# A nanobody on the PilZ domain-containing protein: a review of its interface

## How the starting design sits

The target is a PilZ domain-containing protein from an Acidobacteriota bacterium; the chain used here may be one domain of it. Every structure and every verdict on binding below is computed, not measured at the bench. Residues are numbered sequentially along each chain.

Target sequence: MVTPFFDDAKDSAGRILPRHIFEARIGIRLQRGRQRLTLHGWTRDFSESGLGAFVAEALVLGELVTLEVPLPNCDKQVIPAKIARVLGTECGFQFTALSAEQRTRIRAALKAHPVIPYHSKGQ

The binder is a nanobody, a single antibody domain that meets its target through three loops (CDR1, CDR2 and CDR3) and some of the framework between them.

Starting design: QVQLVETGGGSVQAGDSLTLSCAASERNPDDRIAGWYRQVPGKEREPVAALFEIRGTTNYADSVEGRFTISRDNAKNTMYLRMSSLKPEDTAVYYCAAFIRSSGSRARSYWGQGTQVTVSS

The two are predicted to dock like this:
């Protein structure tokens, strides 16, 4: 089953998690065969369960990665994730393991970033 | 089809400044991110600076923060990268890029052909 990232991410009660604007440079560490790669992306949005980004390099659904995410007012967070959506250069990452501290930091960061309403394409 | 053309590259000495330009053949209203990448031979292209179109915010690689400034002149459909306090490690081919969302289907990207920046110590 493909886990939706932008529109269908849900909380533990099954409610759709809100997405917030998040515009940052992230690191993406992965391994393909014997090769270790560090790629980068420009994020578009995030939620409690993941983030969306533009990545110039091709990524494959299901790849396991380690994200380096620059949350405001704290050190860069190192977050394991899975690639859950790929549409051209746009990729969705699902966080696979968050510590309690990381979850708290993500929630604080979400409060500082505007929510993306479902049908708002405004200014 | 949108064409991106970089100009302004060249050879300079450490401490100098350069400004790169990226002219677009037309404005694309679906642009989401416009930015600059650089590539050293044998390495992956890395993002250097971006302008996020929705909020008009900017972001930079740590290695260039405080030294590089991205900007845009919408009347000229031209994006700029002002590079100051240049270092030998800034030597690379610089590419401009735009990342867009096609209506109804796929995100796409457009890339320039690149301009060489060489910084001698």
């Amino acid at each position: 089953m493909v886990t939706p990232f932008f529109d269908d991410a849900k909380d533990s009660a099954g409610r759709i998690l809100p997405r917030h604007i998040f515009e940052a440079r992230i690191g993406i560490r992965l391994q393909r065969g014997r090769q270790r790669l560090t790629l980068h992306g420009w994020t578009r949005d995030f939620s409690e369960s993941g983030l969306g980004a533009f990545v110039a390099e091709a990524l494959v659904l299901g790849e396991l990665v380690t994200l380096e995410v620059p949350l405001p007012n704290c050190d860069k967070q190192v977050i394991p994730a899975k690639i859950a959506r790929v549409l051209g250069t746009e990729c969705g990452f699902q966080f696979t393991a968050l510590s309690a501290e990381q979850r708290t930091r993500i929630r604080a960061a979400l409060k500082a970033h505007p929510v993306i309403p479902y049908h708002s394409k405004g200014q | 089809q949108v064409q991106l053309v970089e100009t302004g590259g060249g050879s300079v000495q450490a401490g100098d400044s350069l400004t790169l330009s990226c002219a677009a053949s037309e404005r694309n209203p679906d642009d989401r991110i416009a930015g600059w990448y650089r590539q050293v031979p044998g390495k992956e292209r890395e993002p250097v600076a971006a302008l996020f179109e929705i909020r008009g915010t900017t972001n930079y690689a740590d290695s260039v923060e405080g030294r590089f400034t991205i900007s845009r002149d919408n009347a000229k459909n031209t994006m700029y990268l002002r590079m100051s306090s240049l270092k030998p490690e800034d030597t690379a081919v610089y590419y401009c890029a735009a990342f867009i969302r096609s209506s109804g289907s796929r995100a796409r990207s457009y890339w320039g052909q690149g301009t060489q920046v060489t910084v001698s110590s």

In the model, the nanobody lies across a strand face of the target. Binder Phe52, Ala50 and Ile33 gather around target Trp42, while binder Arg32, Ile33 and Phe99 meet target Phe54. CDR2 borders target Glu23: Thr57 hydrogen-bonds to it and Arg55 rests against it. On the framework, binder Glu46 forms a salt bridge with target Arg25, and Pro47 packs nearby. At the CDR3 end, binder Arg101 pairs with target Glu90, though it also sits near the like-charged Arg44.

## CDR2 and CDR3 against the strand face

The first trial combines two CDR2 mutations, Phe52Tyr and Arg55Tyr. In the parent sequence, here the starting design, Phe52 packs against target Glu23, Ala24 and Trp42, and Arg55 against Ile21, Glu23 and Pro114. The predicted effect is negative, and the parent sequence stands. The model finds no dependable placement for the variant, so its new contacts cannot be read. One possible reason is that tyrosine brings a polar hydroxyl into the packed site of Phe52, but the pair is not separated.

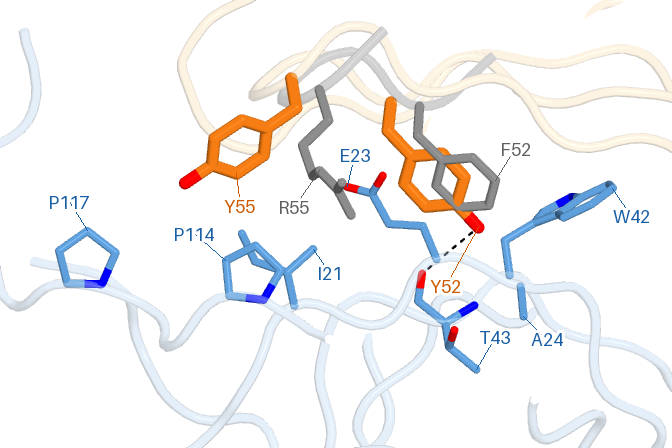
Phe52Tyr and Arg55Tyr near target Glu23, Trp42 and Pro114, with the old side chain in gray, the new one in orange and the target's residues in blue. Each close-up shows one of several predicted models, with close polar atoms joined by dashes; the text follows the consensus of the predictions, so the two can differ.

The next trial pairs Ala50Met in CDR2 with Phe99Leu in CDR3. Ala50 touches target Trp42; Phe99 sits among target Phe54, Ala56 and Thr89. Predicted affinity falls sharply, and neither mutation is kept. With no trustworthy pose, the cause stays open. Leucine lacks the flat aromatic ring that Phe99 offers to Phe54, which may contribute.

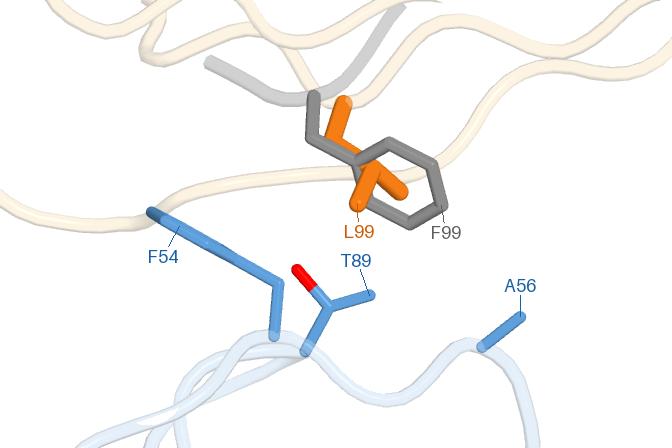
Phe99Leu beside target Phe54, Ala56 and Thr89.

Ala50Gly and Thr57Tyr are tried together in the following trial. Ala50 again faces target Trp42, and the side chain of Thr57 hydrogen-bonds to target Glu23. The modelled interaction gets weaker, and the parent sequence is unchanged. The variant does not settle into a reliable position. Tyrosine is much larger than threonine and may crowd the spot beside Glu23, though the loss of alanine's methyl group could also matter.

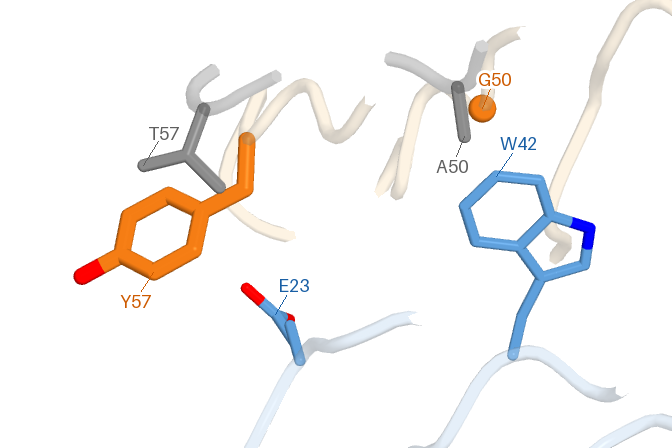
Thr57Tyr and Ala50Gly near target Glu23 and Trp42.

Another trial joins Phe52Met in CDR2 to Arg106Ser in CDR3. Phe52 packs on target Glu23, Ala24 and Trp42, while Arg106 lies along target Leu87. Predicted affinity decreases by a large margin, so both residues stay as they were. No confident complex emerges from the model. Methionine is nonpolar but not aromatic, so a weaker match to Trp42 is a plausible part of the loss; the shorter serine is a suspect too.

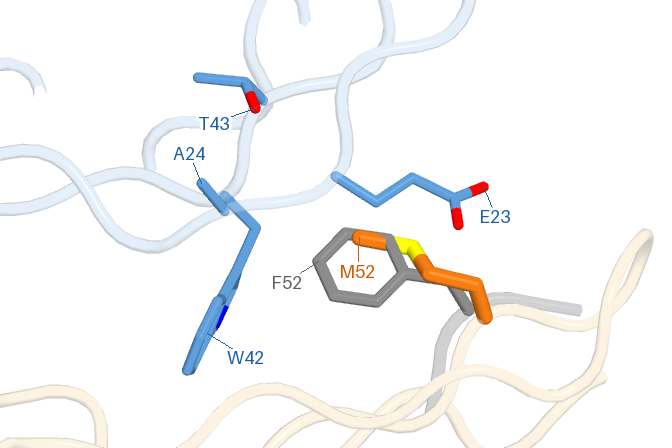
Phe52Met, laid onto the earlier design's pose, near target Glu23, Ala24 and Trp42.

## CDR1 beside Phe54

The next trial makes one mutation, Asp30Asn, in CDR1. Asp30 has no steady contact with the target. The predicted effect is positive, and Asn30 joins the parent sequence. The new asparagine makes no steady contact either. The mutation removes a negative charge from the loop, but the contacts do not explain why that helps.

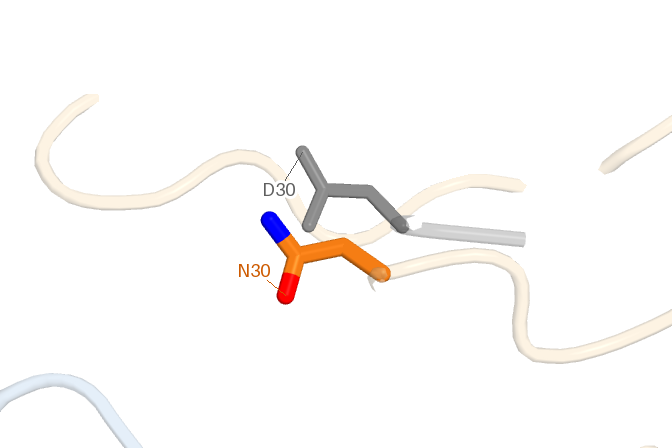
Asp30Asn in CDR1, with no target residue close enough to be drawn.

Two positions along, Arg32Asn is tested alone. Arg32 packs on target Phe54 while its positive charge sits close to that of target Arg44. Predicted affinity drops steeply, and Arg32 is retained. The model no longer gives a firm pose. Asparagine is shorter than arginine and probably covers less of Phe54; removing the nearby like charge evidently does not make up for the change.

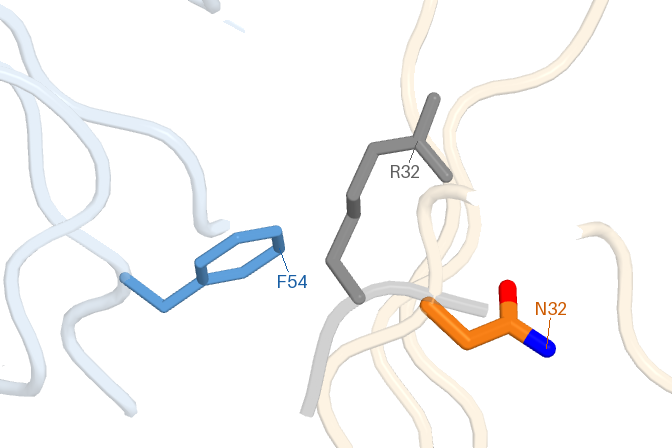
Arg32Asn beside target Phe54.

## The Glu23 edge and the CDR3 tip

This trial sets Arg55Thr in CDR2 alongside Ala107Thr in CDR3. Arg55 packs on target Ile21 and Glu23, and Ala107 only grazes target Leu87, Gly88 and Thr89. The modelled interaction gets stronger, and both mutations enter the parent sequence. Thr55 now hydrogen-bonds to Glu23. Thr107 packs on Phe54 and Glu90, its side chain hydrogen-bonds to Glu90, and its backbone hydrogen-bonds with Thr89, including one bond from backbone to backbone. The added polar contacts are a likely reason, although the two changes are never scored apart.

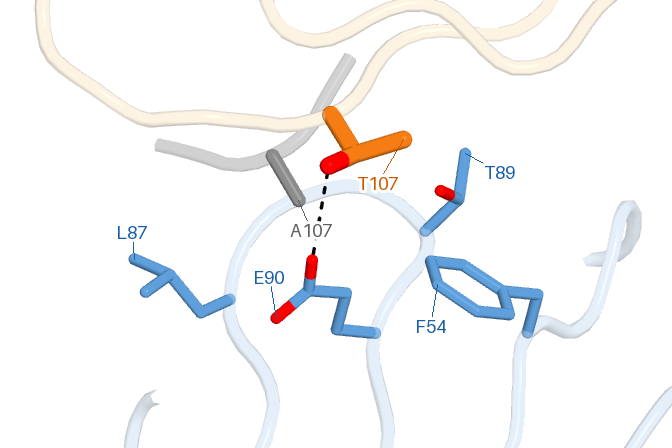
Ala107Thr near target Phe54, Leu87, Thr89 and Glu90.

Phe52Arg and Thr57Lys then bring two positive charges into CDR2. Phe52 packs on target Glu23 and Trp42; Thr57 hydrogen-bonds to Glu23. Predicted affinity falls heavily, and neither mutation is carried forward. The variant has no dependable pose. Positive charge might seem suited to Glu23, but it probably cannot replace the aromatic packing of Phe52 on Trp42.

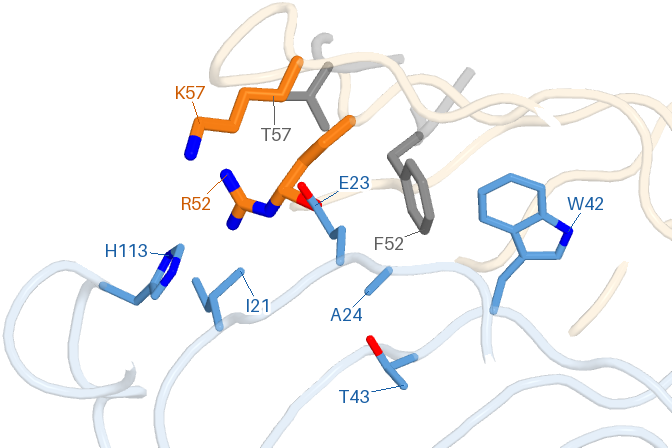
Phe52Arg and Thr57Lys near target Glu23, Ala24 and Trp42.

Asn59Phe is a single mutation at the end of CDR2. The side chain of Asn59 hydrogen-bonds to the backbone of target Glu23 and Arg25, and it also packs on Ala24 and Trp42. The predicted effect is strongly negative, so Asn59 stays. The model cannot place the variant with confidence. Phenylalanine has no polar group in its side chain to replace those hydrogen bonds, which likely accounts for some of the loss.

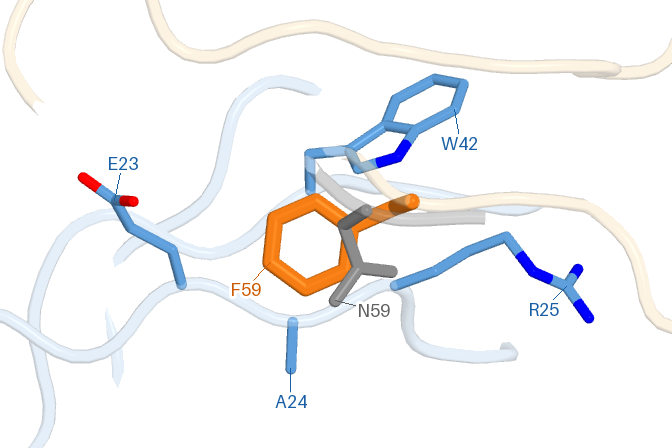
Asn59Phe near target Glu23, Ala24, Arg25 and Trp42.

## CDR1 and CDR3 around Phe54 and Glu90

Here Arg32Leu in CDR1 is combined with Ser109Asp in CDR3. Arg32 packs on target Phe54, and Ser109 has only a marginal contact with target Thr89. Predicted affinity plunges, leaving the parent sequence intact. Leu32 still packs on Phe54, Asp109 packs on Thr89, and binder Arg101 gains a salt bridge with Glu90. Yet Phe99 loses Ala56, and Thr107 loses its backbone hydrogen bonds with Thr89. Those lost bonds may outweigh the gains, but neither mutation can be singled out.

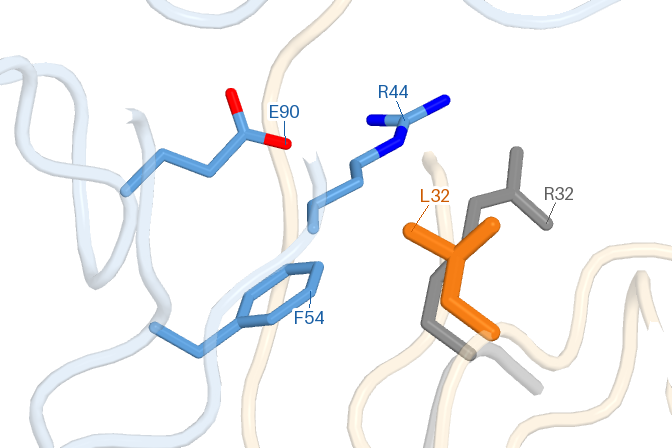
Arg32Leu near target Arg44, Phe54 and Glu90.

## CDR2 around Glu23, Arg25 and Trp42

Thr55His and Thr57Asn change two CDR2 residues that both hydrogen-bond to target Glu23. Predicted affinity holds roughly level, and the parent sequence keeps its two threonines. His55 and Asn57 each hydrogen-bond to Glu23, and His55 also packs on Ile21. Since both replacements are polar and preserve the bonding to Glu23, a near-neutral result is reasonable.

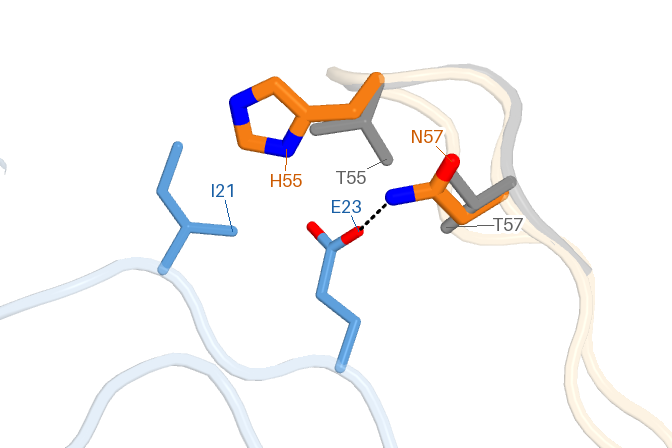
Thr55His and Thr57Asn near target Ile21 and Glu23.

The next pair is Thr57Leu and Asn59Asp. Thr57 hydrogen-bonds to target Glu23, while the side chain of Asn59 reaches the backbone of Glu23 and Arg25 and packs on Ala24 and Trp42. The modelled interaction becomes much weaker, and both mutations are dropped. Leu57 hardly meets Glu23; Asp59 keeps a hydrogen bond to the backbone of Arg25 and its packing on Trp42, but loses the rest. Leucine's side chain cannot hydrogen-bond, a probable contributor alongside the change at position 59.

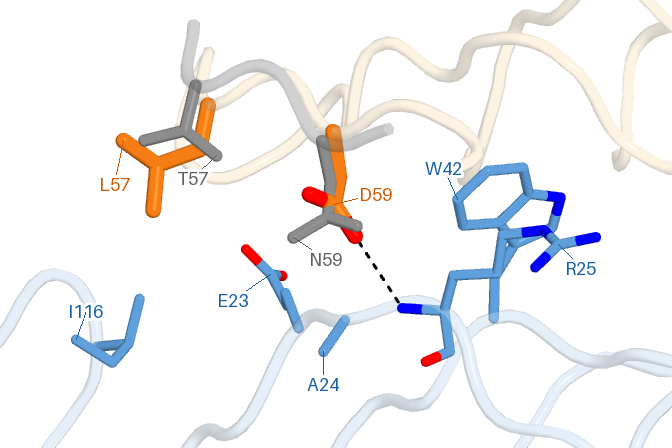
Asn59Asp and Thr57Leu near target Glu23, Ala24, Arg25 and Trp42.

Phe52His is now tried with Thr57Asn. Phe52 packs on target Glu23 and Trp42, and Thr57 hydrogen-bonds to Glu23. Predicted affinity decreases greatly, and the parent sequence remains. No reliable pose is available. Asn57 also appears in the near-neutral pair with His55, so suspicion leans towards Phe52His, whose ring is smaller and more polar than phenylalanine's. The two mutations are not isolated, however.

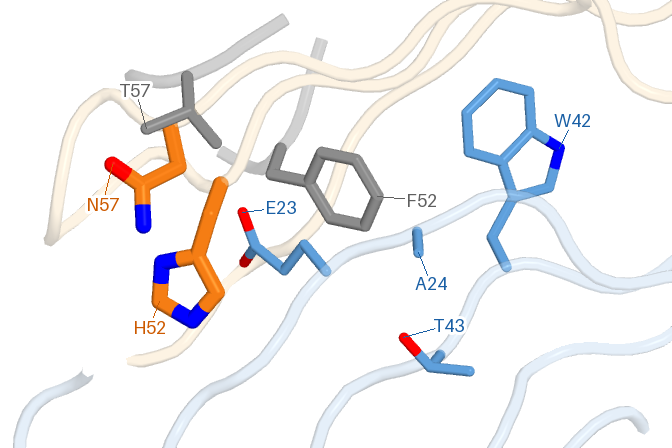
Phe52His and Thr57Asn near target Glu23, Ala24 and Trp42.

Asn59Asp returns, this time with Ser109Tyr in CDR3. Asn59 makes the backbone hydrogen bonds and packing described above, and Ser109 only skims target Thr89. The predicted effect is negative and large; neither mutation is adopted. Asp59 forms a salt bridge with Arg25, and Tyr109 packs on Phe5, Phe54 and Glu90, but the whole pose shifts. Binder Glu46 loses its own salt bridge with Arg25, Arg32 leaves Phe54, and Ile33 leaves Trp42. Asp59 may compete with Glu46 for the same positive charge, though bulky Tyr109 could also drive the shift.

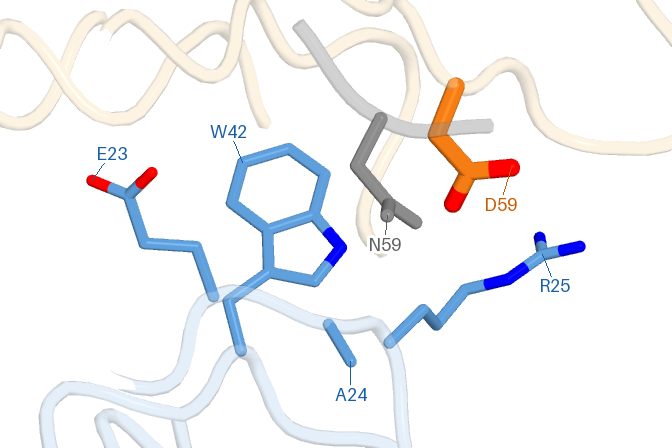
Asn59Asp near target Glu23, Ala24, Arg25 and Trp42.

Thr57Ile is tested by itself. Thr57 hydrogen-bonds to target Glu23. Predicted affinity falls by a wide margin, and the threonine is kept. The model offers no confident placement. Isoleucine is branched like threonine but has no hydroxyl, so the lost hydrogen bond is the likeliest reason.

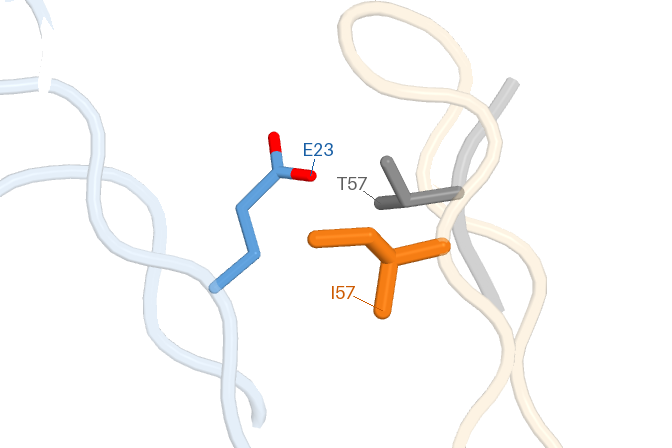
Thr57Ile beside target Glu23.

## The rim of CDR2 and the end of CDR3

This trial pairs Ile54Arg in CDR2 with Ser109Ala in CDR3. Ile54 has no steady target contact, and Ser109 has only a slight one with target Thr89. Predicted affinity rises, and both mutations are carried forward. Arg54 lies at the margin of Glu23 and Ile116, Ala109 still only skims Thr89, and the unchanged Thr55 gains packing on Ile21. Arginine's positive charge near Glu23 may help, but contacts this thin do not fully explain the gain or divide it between the mutations.

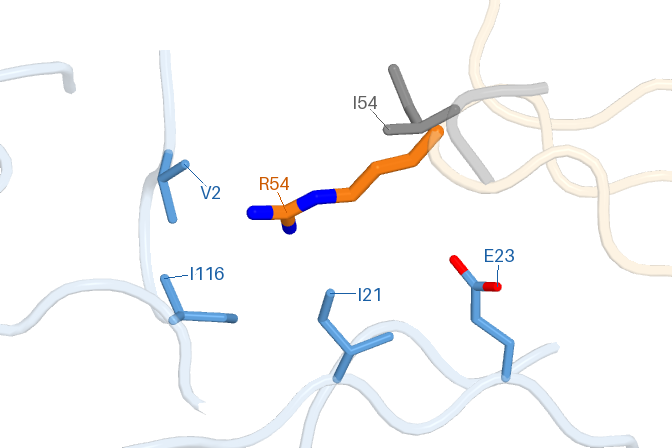
Ile54Arg near target Ile21, Glu23 and Ile116.

## The best design overall

The best design carries Asp30Asn, Ile54Arg, Arg55Thr, Ala107Thr and Ser109Ala, and its predicted affinity is far above that of the starting design.

Final design: QVQLVETGGGSVQAGDSLTLSCAASERNPNDRIAGWYRQVPGKEREPVAALFERTGTTNYADSVEGRFTISRDNAKNTMYLRMSSLKPEDTAVYYCAAFIRSSGSRTRAYWGQGTQVTVSS

Its modelled interface is confident. The packing around Trp42 and Phe54 survives, as does the salt bridge from binder Glu46 to target Arg25, while Thr55 and Thr107 add hydrogen bonds to Glu23 and Glu90.

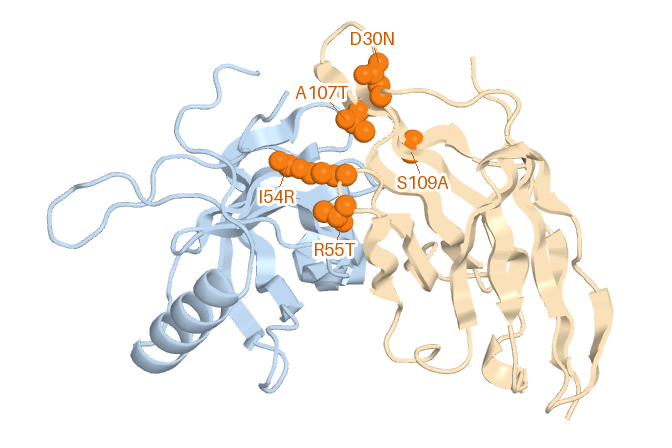
The whole final complex, with the target in pale blue, the binder in pale orange and the side chains that differ from the start as orange spheres.

## What this target wants from a binder

The predictions favor an aromatic, nonpolar core against target Trp42 and Phe54. Phenylalanine at binder position 52 is the safest choice: tyrosine, methionine, arginine and histidine all accompany losses, though always beside a second mutation. Phe99 and the small Ala50 also look worth keeping, on the thinner evidence of paired trials.

Beside target Glu23, position 57 needs a compact side chain that can hydrogen-bond. The isoleucine trial shows this most directly, and asparagine seems tolerable in one pairing. Position 55 accepts threonine and perhaps histidine. At position 59, asparagine suits the target's backbone; phenylalanine alone is strongly unfavorable, and aspartate fails in both pairings despite its attraction to Arg25.

Arginine at position 32 deserves protection, since asparagine alone is costly and leucine fares badly in a pair even while touching Phe54. Near target Thr89 and Glu90, threonine at position 107 brings useful polar contacts. At position 109, alanine belongs to a favorable pair, whereas aspartate and tyrosine belong to unfavorable ones.

Gains can also come from the rim, as with Asn30 and perhaps Arg54, where contacts explain little. The predictions favor exploring such places while leaving the Trp42 packing, the Glu23 hydrogen bonds and the Glu46 salt bridge undisturbed.